Side-chain changes in a minibinder against a cupin domain-containing protein

The target was a cupin domain-containing protein from Phenylobacterium sp.

Target sequence: MAALAAITTLAAPASAQPDPKALAYKLPDQIAWQGDPVKGPLTYALWGDPAKPGPYAILVKWPPHQMSRPHTHPNDRHVYVISGTWWVGTGQTFSPDTTMPIPAGSVVTHFARQWHYDGAKDEAAVLEITGEGPQ

Starting binder sequence: MDDKEVRDNLEELRFMRKTIKRYKRKAAKEISRRDRREARRLFRRVARLVDKAMRAVRRRDEKAYEKAREAVRRALNRLDDFLEEAIRRAR

Here is the predicted structure of the unmutated complex.
Amino acid sequence: MAALAAITTLAAPASAQPDPKALAYKLPDQIAWQGDPVKGPLTYALWGDPAKPGPYAILVKWPPHQMSRPHTHPNDRHVYVISGTWWVGTGQTFSPDTTMPIPAGSVVTHFARQWHYDGAKDEAAVLEITGEGPQ
Amino acid sequence: MDDKEVRDNLEELRFMRKTIKRYKRKAAKEISRRDRREARRLFRRVARLVDKAMRAVRRRDEKAYEKAREAVRRALNRLDDFLEEAIRRAR
């Protein structure tokens, strides 16, 4: 059986496939989310490496009913809410009931070294995060 | 487990309880009668595990808390999967 990525024998070539030298893509169901949703949000690196110096972009998926505790990051992080509702709080006191709803289409900056906490309530939230590493 | 950890752990568990209660009410409107018995069973299991986690926090038993917290999250994932399919079946 031939490998799909290099040699395709797919039964339905009906749609024109984009030239792989010009672009690469992943449809939503092809995104290989990393991490353990029991322990934290899932992530997927778009480009760069958030653990190292230099620019990066990642996707973050918050499972429902999960929220981070107050924490900081060393650098600014820029957030675009792709889907669902993301809930955000600030300060060192964990207070989920007072978090602000941030719906899909919103943009947010978490400024360097400022205390915040965030997550999802009764629906998952998907974000894009960009910044300068390390995160 | 210090006093701040106890507070934060209890806040998280109360948060889960509140969001799960809202989720239960929404699901009841969208699933068929046939799926209600299993949904109630799964919700009760999550509630029991949250109670277990709260007891571990009040005892300041960090290992028991971490184990129970992970069990809560696994039970929530199972519940979410069931409800997603049950809602699809009801359409």

The structures and binding effects described here may be plausible, but all were computed and none was measured.

The first candidate, F15N+L76V, appeared in the predictions to impair binding severely. F15, on the binder's first helix, had lain against target H65, Q66, M67, P96 and K121, while L76 on the third helix also leaned on target H65. The variant could not be placed reliably. Both changes removed nonpolar surface around the same histidine, a likely cause, though their shares could not be separated.

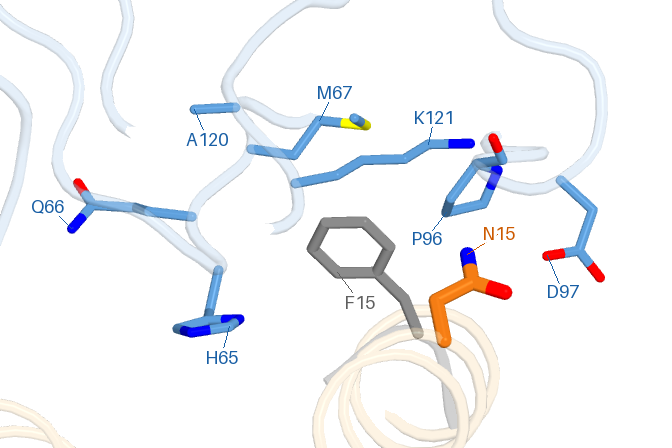
F15N laid onto the earlier pose near target H65, M67, P96 and K121, with the old side chain gray, the new one orange and target residues blue. Dashes in these pictures mark polar contacts in a single prediction; the discussion ignores those that don't recur across predictions.

Applied to the working design, still the starting sequence, R73Q+L76K was predicted to disfavor binding strongly. On the third helix, Q73 still touched target V38 but lost the arginine's packing and hydrogen bond with target Q66. Binder K76 stayed against target H65 and hydrogen-bonded to the backbone of target P64, which binder D80 now also met. These additions apparently could not offset losing Q66, putting a charge in place of leucine, or both.

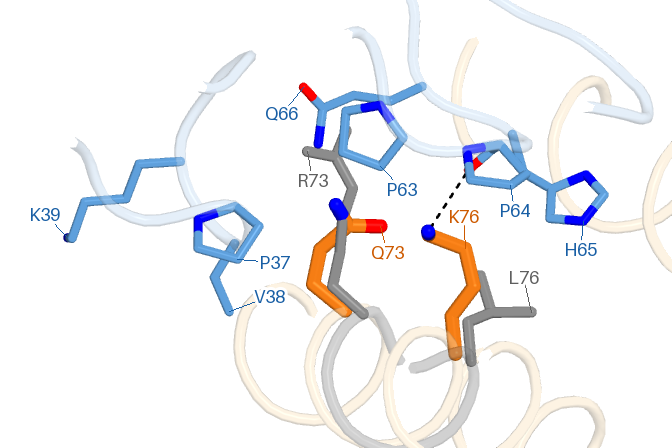
R73Q+L76K beside target V38, P64, H65 and Q66.

The R7Q+F15I variant lost much of its predicted affinity. Binder R7 had only grazed target T93 and F94, so suspicion fell mainly on position 15. No trustworthy pose emerged, but the result suggested that hydrophobicity alone was insufficient there: a branched isoleucine cannot offer the broad, flat face of a ring.

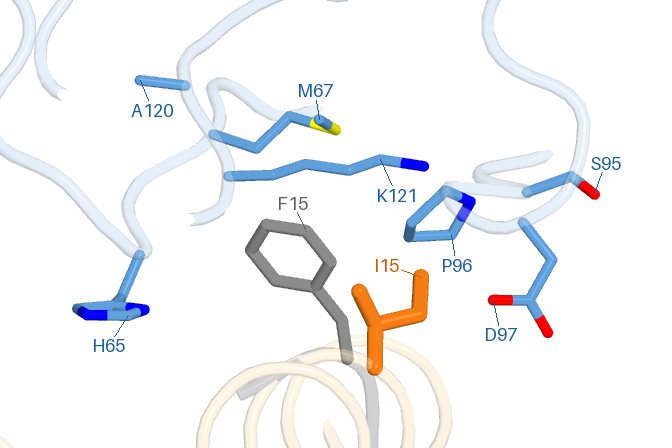
F15I laid onto the earlier pose, among target H65, M67, P96 and K121.

The computed effect of N9P+A86R on binding was strongly negative. Binder N9 had hydrogen-bonded to target R69, whereas A86, on the third helix, had no lasting contact with the target. The variant's placement was uncertain. Proline seemed the likelier cause, since it removes the side-chain amide and lacks the backbone NH needed to keep the first helix regular.

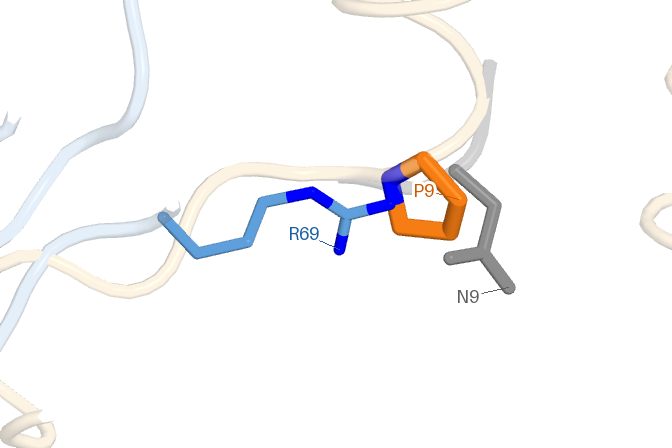
N9P laid onto the earlier pose, next to target R69.

T19K+I20H appeared to weaken modelled binding greatly. On the first helix, T19 had hydrogen-bonded to target H65 and rested against target K121, while I20 just brushed that histidine. With no dependable pose, the explanation remained a guess: the new lysine may have repelled target K121, or the more polar residue at 20 may have disturbed the binder's own packing.

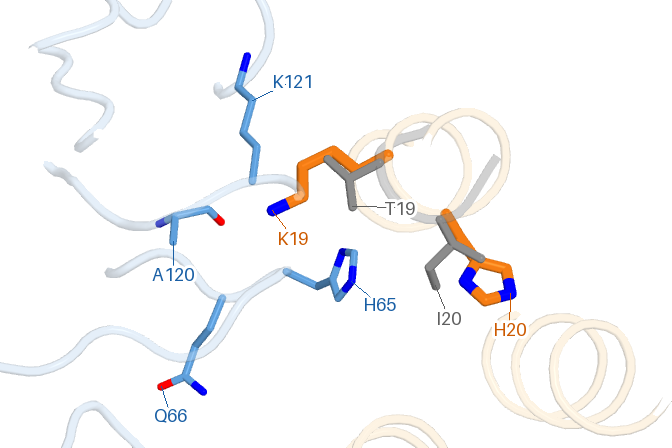
T19K+I20H laid onto the earlier pose, near target H65 and K121.

In the working design, D8F+F15W heavily disfavored predicted binding. The binder shifted on the target. Position 8 went from touching target R69 and F94 to touching H65, M67, F94 and P96, much of the patch that binder F15 had occupied, and W15 ended up against target P63, P64 and H65. Binder T19 lost its contacts, and binder R73 stopped packing against target Q66. The new phenylalanine may have competed for the aromatic site, so this was no clean test of tryptophan.

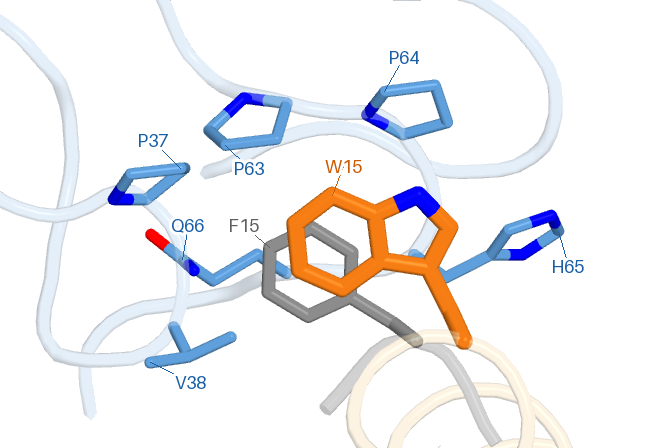
F15W with the old binder laid onto the new pose, near target P63, P64 and H65.

The F15Y variant suffered a large loss of predicted affinity. It added only a hydroxyl to the ring that had sat among target H65, Q66, M67, P96 and K121, yet no convincing binding mode remained. This single change suggested that the site had little tolerance for a polar group at the ring's tip, perhaps because it would shed water without finding a partner.

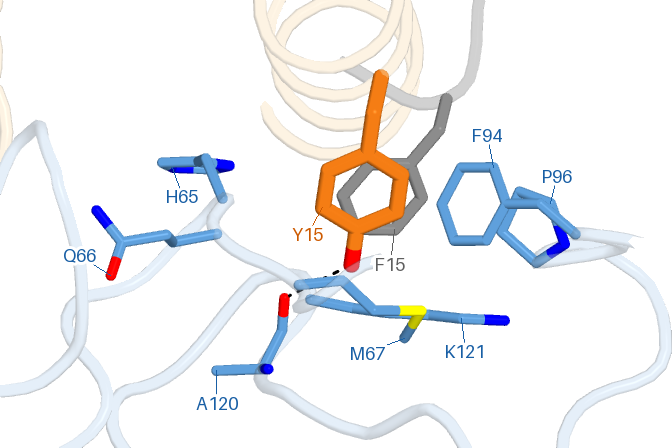
F15Y among target H65, Q66, M67, P96 and K121.

The effect of L76Y+D80L on modelled binding was sharply negative. Binder L76 had rested on target H65, and D80, a turn further along the third helix, had scarcely reached target P64. The variant gave no reliable complex. Tyrosine may have been too bulky for the leucine's place, although a cost from D80L could not be excluded.

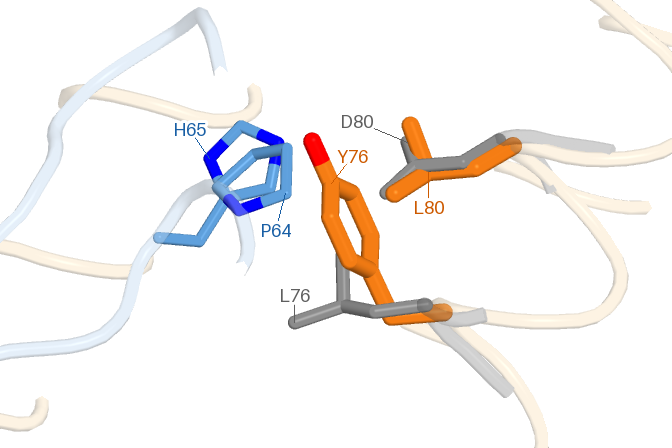
L76Y+D80L laid onto the earlier pose, beside target P64 and H65.

D80H appeared to improve predicted binding. Where the aspartate had hardly met the target, histidine packed against target P64 and H65 and hydrogen-bonded to the latter. Elsewhere, binder R22 came against target D122 and binder Y23 left target H65. An imidazole offers both a flat surface and polar nitrogens, which probably suited this proline and histidine pair. D80H was carried into the working design.

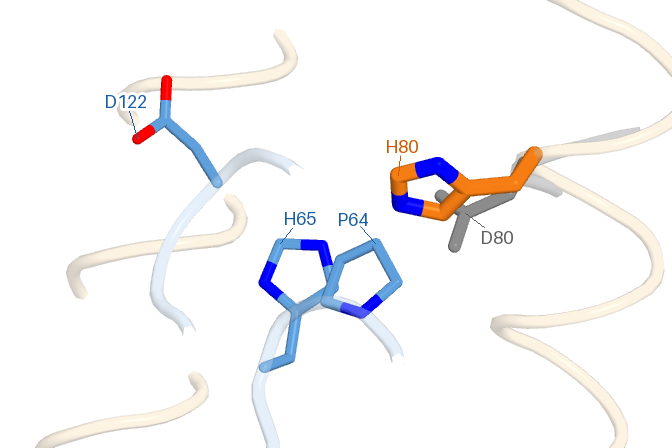
D80H with target P64, H65 and D122.

Applied to this new working design, E12S+R55E was computed to disfavor binding strongly. E12, on the first helix, had lain against target R69 and formed a salt bridge with it, while R55, on the second, made no consistent contact with the target. The variant could not be positioned with any certainty. Serine is short and uncharged, so the lost salt bridge was the likeliest cause, though the charge reversal at 55 may have contributed.

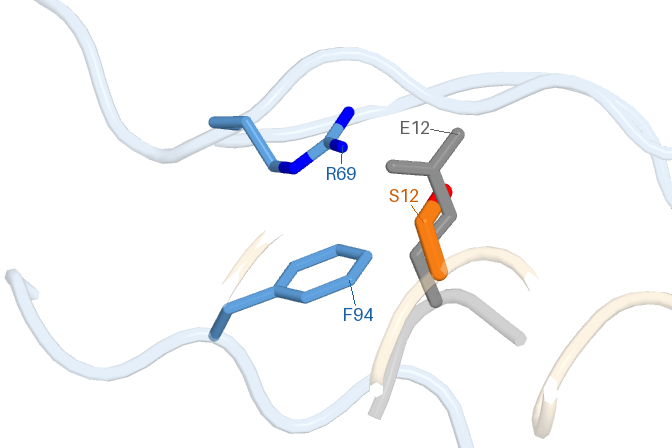
E12S beside target R69 and F94.

The R22E+R73E variant lost a great deal of predicted affinity. Binder R22 had lain against target D122, and binder R73 had covered target V38 and Q66 while hydrogen-bonding to the backbone of target H65. The new complex was too uncertain to interpret. Glutamate at 22 would plausibly repel the target's aspartate, and at 73 it would lack arginine's reach and hydrogen-bond donors.

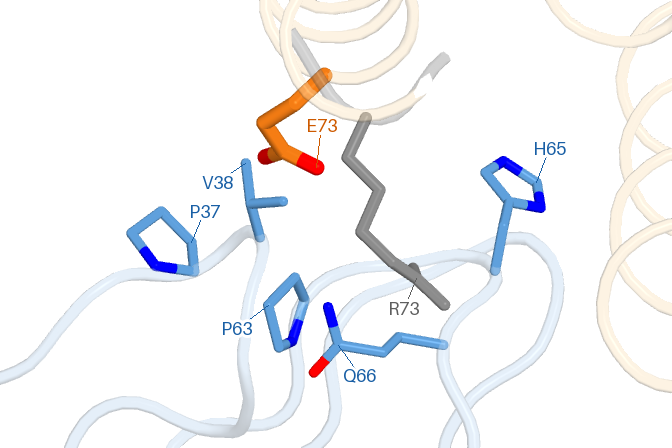
R73E near target V38, H65 and Q66.

The effect of E11V+F15W on predicted binding was positive. Binder V11 kept the glutamate's contact with target F94 and added P96, and this time W15 stayed in the phenylalanine's site, against target H65, M67, P96 and K121. Binder M16 now met target H65 and binder Y23 hydrogen-bonded to target H65 and D122, while binder T19 and I20 lost contacts. A nonpolar valine and a broader ring probably covered this largely hydrophobic patch better, though neither could be credited alone. Both changes joined the working design.

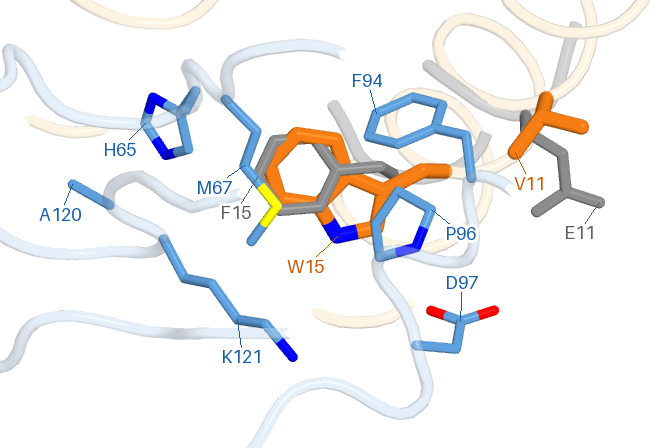
E11V+F15W against target H65, M67, F94, P96 and K121.

K18R appeared to have essentially no effect on modelled binding. Lysine and arginine each formed a salt bridge from the first helix to target D97, which suggested that either positive group would serve. The working design kept K18.

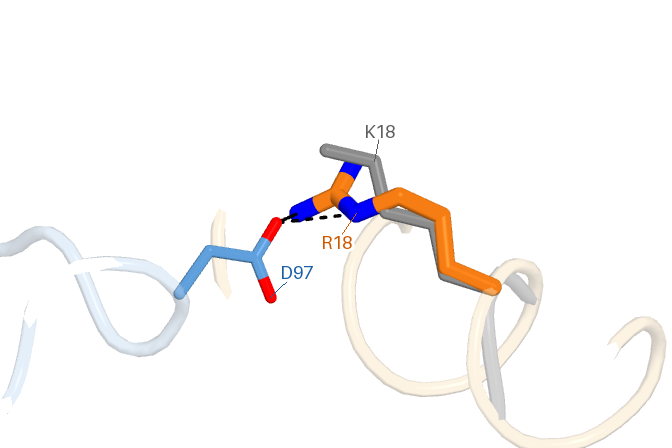
K18R facing target D97.

Made alone in the working design, R73Q disfavored predicted binding. Glutamine still lay against target V38 and Q66, but its hydrogen bond went to the backbone of target P64 instead of V38. Among several shifts elsewhere, binder R22 lost its salt bridge with target D122 and binder H80 gained packing against target P64. The shorter, neutral side chain may have held the V38 loop less well.

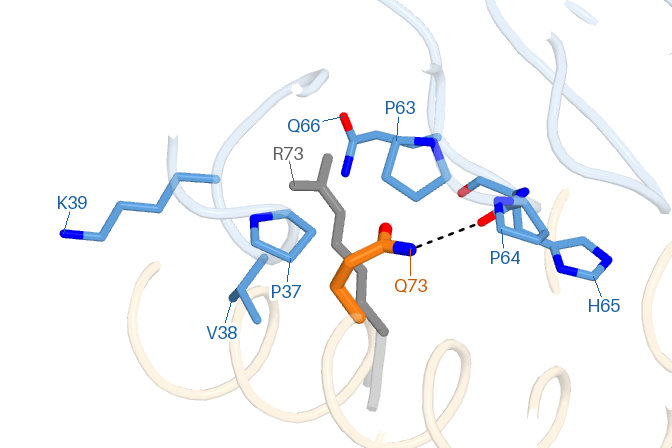
R73Q among target V38, P64 and Q66.

The M16T+R73N variant lost affinity in the predictions. T16 no longer reached target H65 as methionine had, while N73 kept the arginine's packing with target V38 and Q66 and its hydrogen bond to the V38 backbone. Binder V11 left target F94, which binder E12 now touched, and binder Y23 lost its hydrogen bond to target H65. The contacts at 73 did not explain the loss, although this was again an amide in place of arginine.

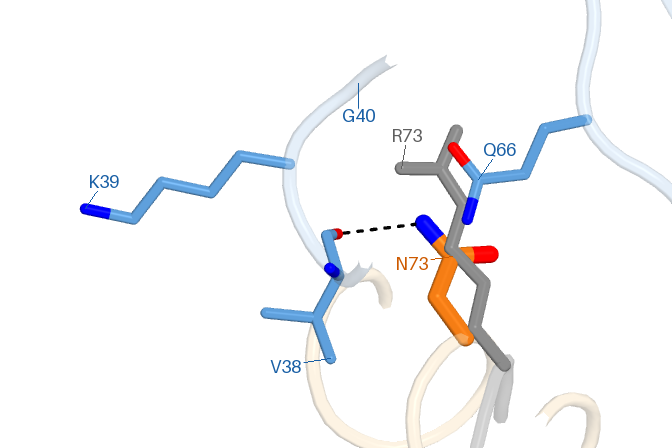
R73N beside target V38, K39, G40 and Q66.

The computed effect of D8Y+E12Y on binding was strongly negative. Binder Y8 touched target R69 and F94 as aspartate had. Binder Y12 gave up the salt bridge with target R69 for packing against target F94 and a hydrogen bond to the backbone of target H65, and binder Y23 lost both its hydrogen bonds. Two acidic neighbours of the target's arginine were gone, and aromatic surface was apparently no substitute.

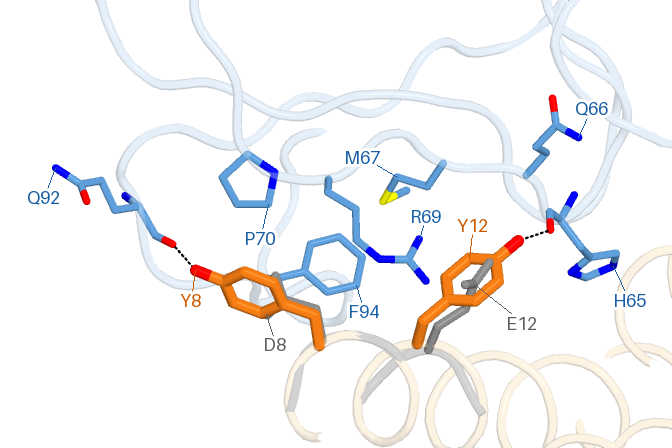
D8Y+E12Y near target H65, R69 and F94.

K4L+E12Q appeared to impair predicted binding severely. Near the start of the first helix, L4 lost the lysine's hydrogen bond to the backbone of target Q92. Binder Q12 hydrogen-bonded to target R69 and the backbone of M67 and lay against R69 and F94, but could form no salt bridge. Since glutamine closely matches glutamate in shape, this pointed to a need for the charge itself, with the caveat that K4L also cost a contact.

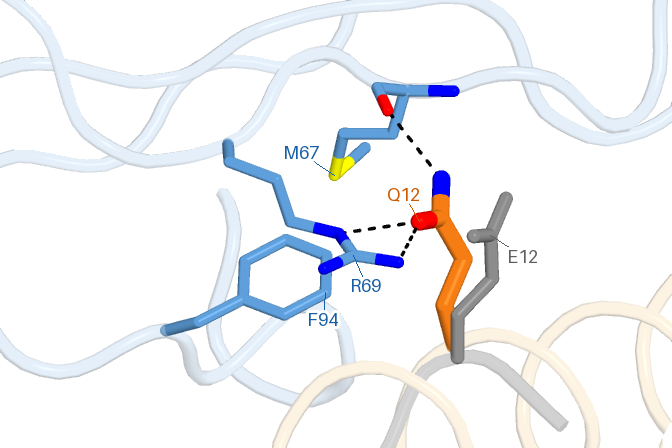
E12Q with target M67, R69 and F94.

Applied to the working design, M16N+Y23M was predicted to favor binding. Binder M16 had rested on target H65, and Y23 had hydrogen-bonded to target H65 and D122, whereas both replacements only skimmed the histidine. Meanwhile binder W15 gained packing with target Q66, T19 with target H65 and H80 with target P64, although binder N77 and H80 each lost a hydrogen bond. The new residues' own contacts did not explain the gain; they may have let their neighbours settle more closely. Both changes were kept.

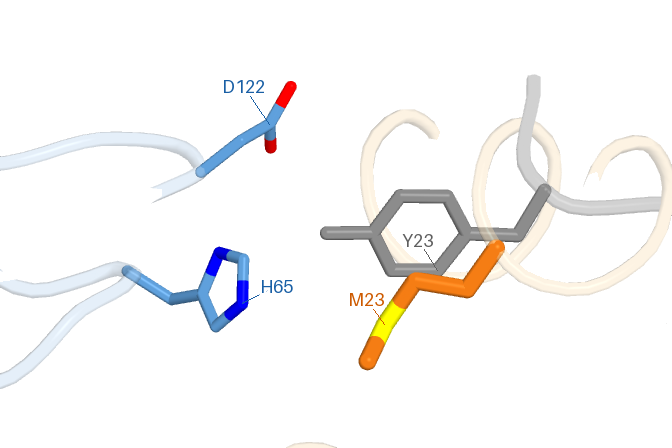
Y23M near target H65 and D122.

That candidate was the best of the series. It differed from the start by E11V+F15W+M16N+Y23M+D80H, ranked far above it in predicted binding, and had a confidently modelled interface.

Final binder sequence: MDDKEVRDNLVELRWNRKTIKRMKRKAAKEISRRDRREARRLFRRVARLVDKAMRAVRRRDEKAYEKAREAVRRALNRLHDFLEEAIRRAR

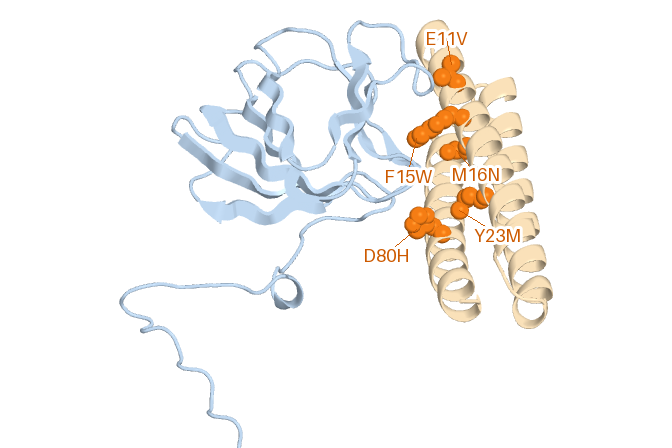
The whole final complex, with the target pale blue, the binder pale orange and the side chains that differ from the start as orange spheres.

Overall, the predictions favored a binder whose first and third helices met around target H65. At the centre they favored a large aromatic at binder position 15, lying against target H65, Q66, M67, P96 and K121. Tryptophan did best when paired with valine at 11 over target F94 and P96. Tyrosine at 15 fared badly alone, as did asparagine and isoleucine alongside other changes. On the third helix, histidine at 80, against target P64 and H65, was the only gain traceable to a single change, and every candidate that replaced leucine at 76 ranked far lower.

Around that core, the predictions favored matched charges: glutamate at 12 facing target R69, supported by binder D8 and N9, lysine or arginine at 18 facing target D97, and arginine at 22 facing target D122. They also preferred arginine at 73, across target V38 and Q66, to shorter amides or an acid, while positions 16 and 23 seemed to need little direct contact. Judging mostly from paired changes, they argued against removing the charge at 12, putting an aromatic at 8 or a lysine at 19, and interrupting the first helix with proline.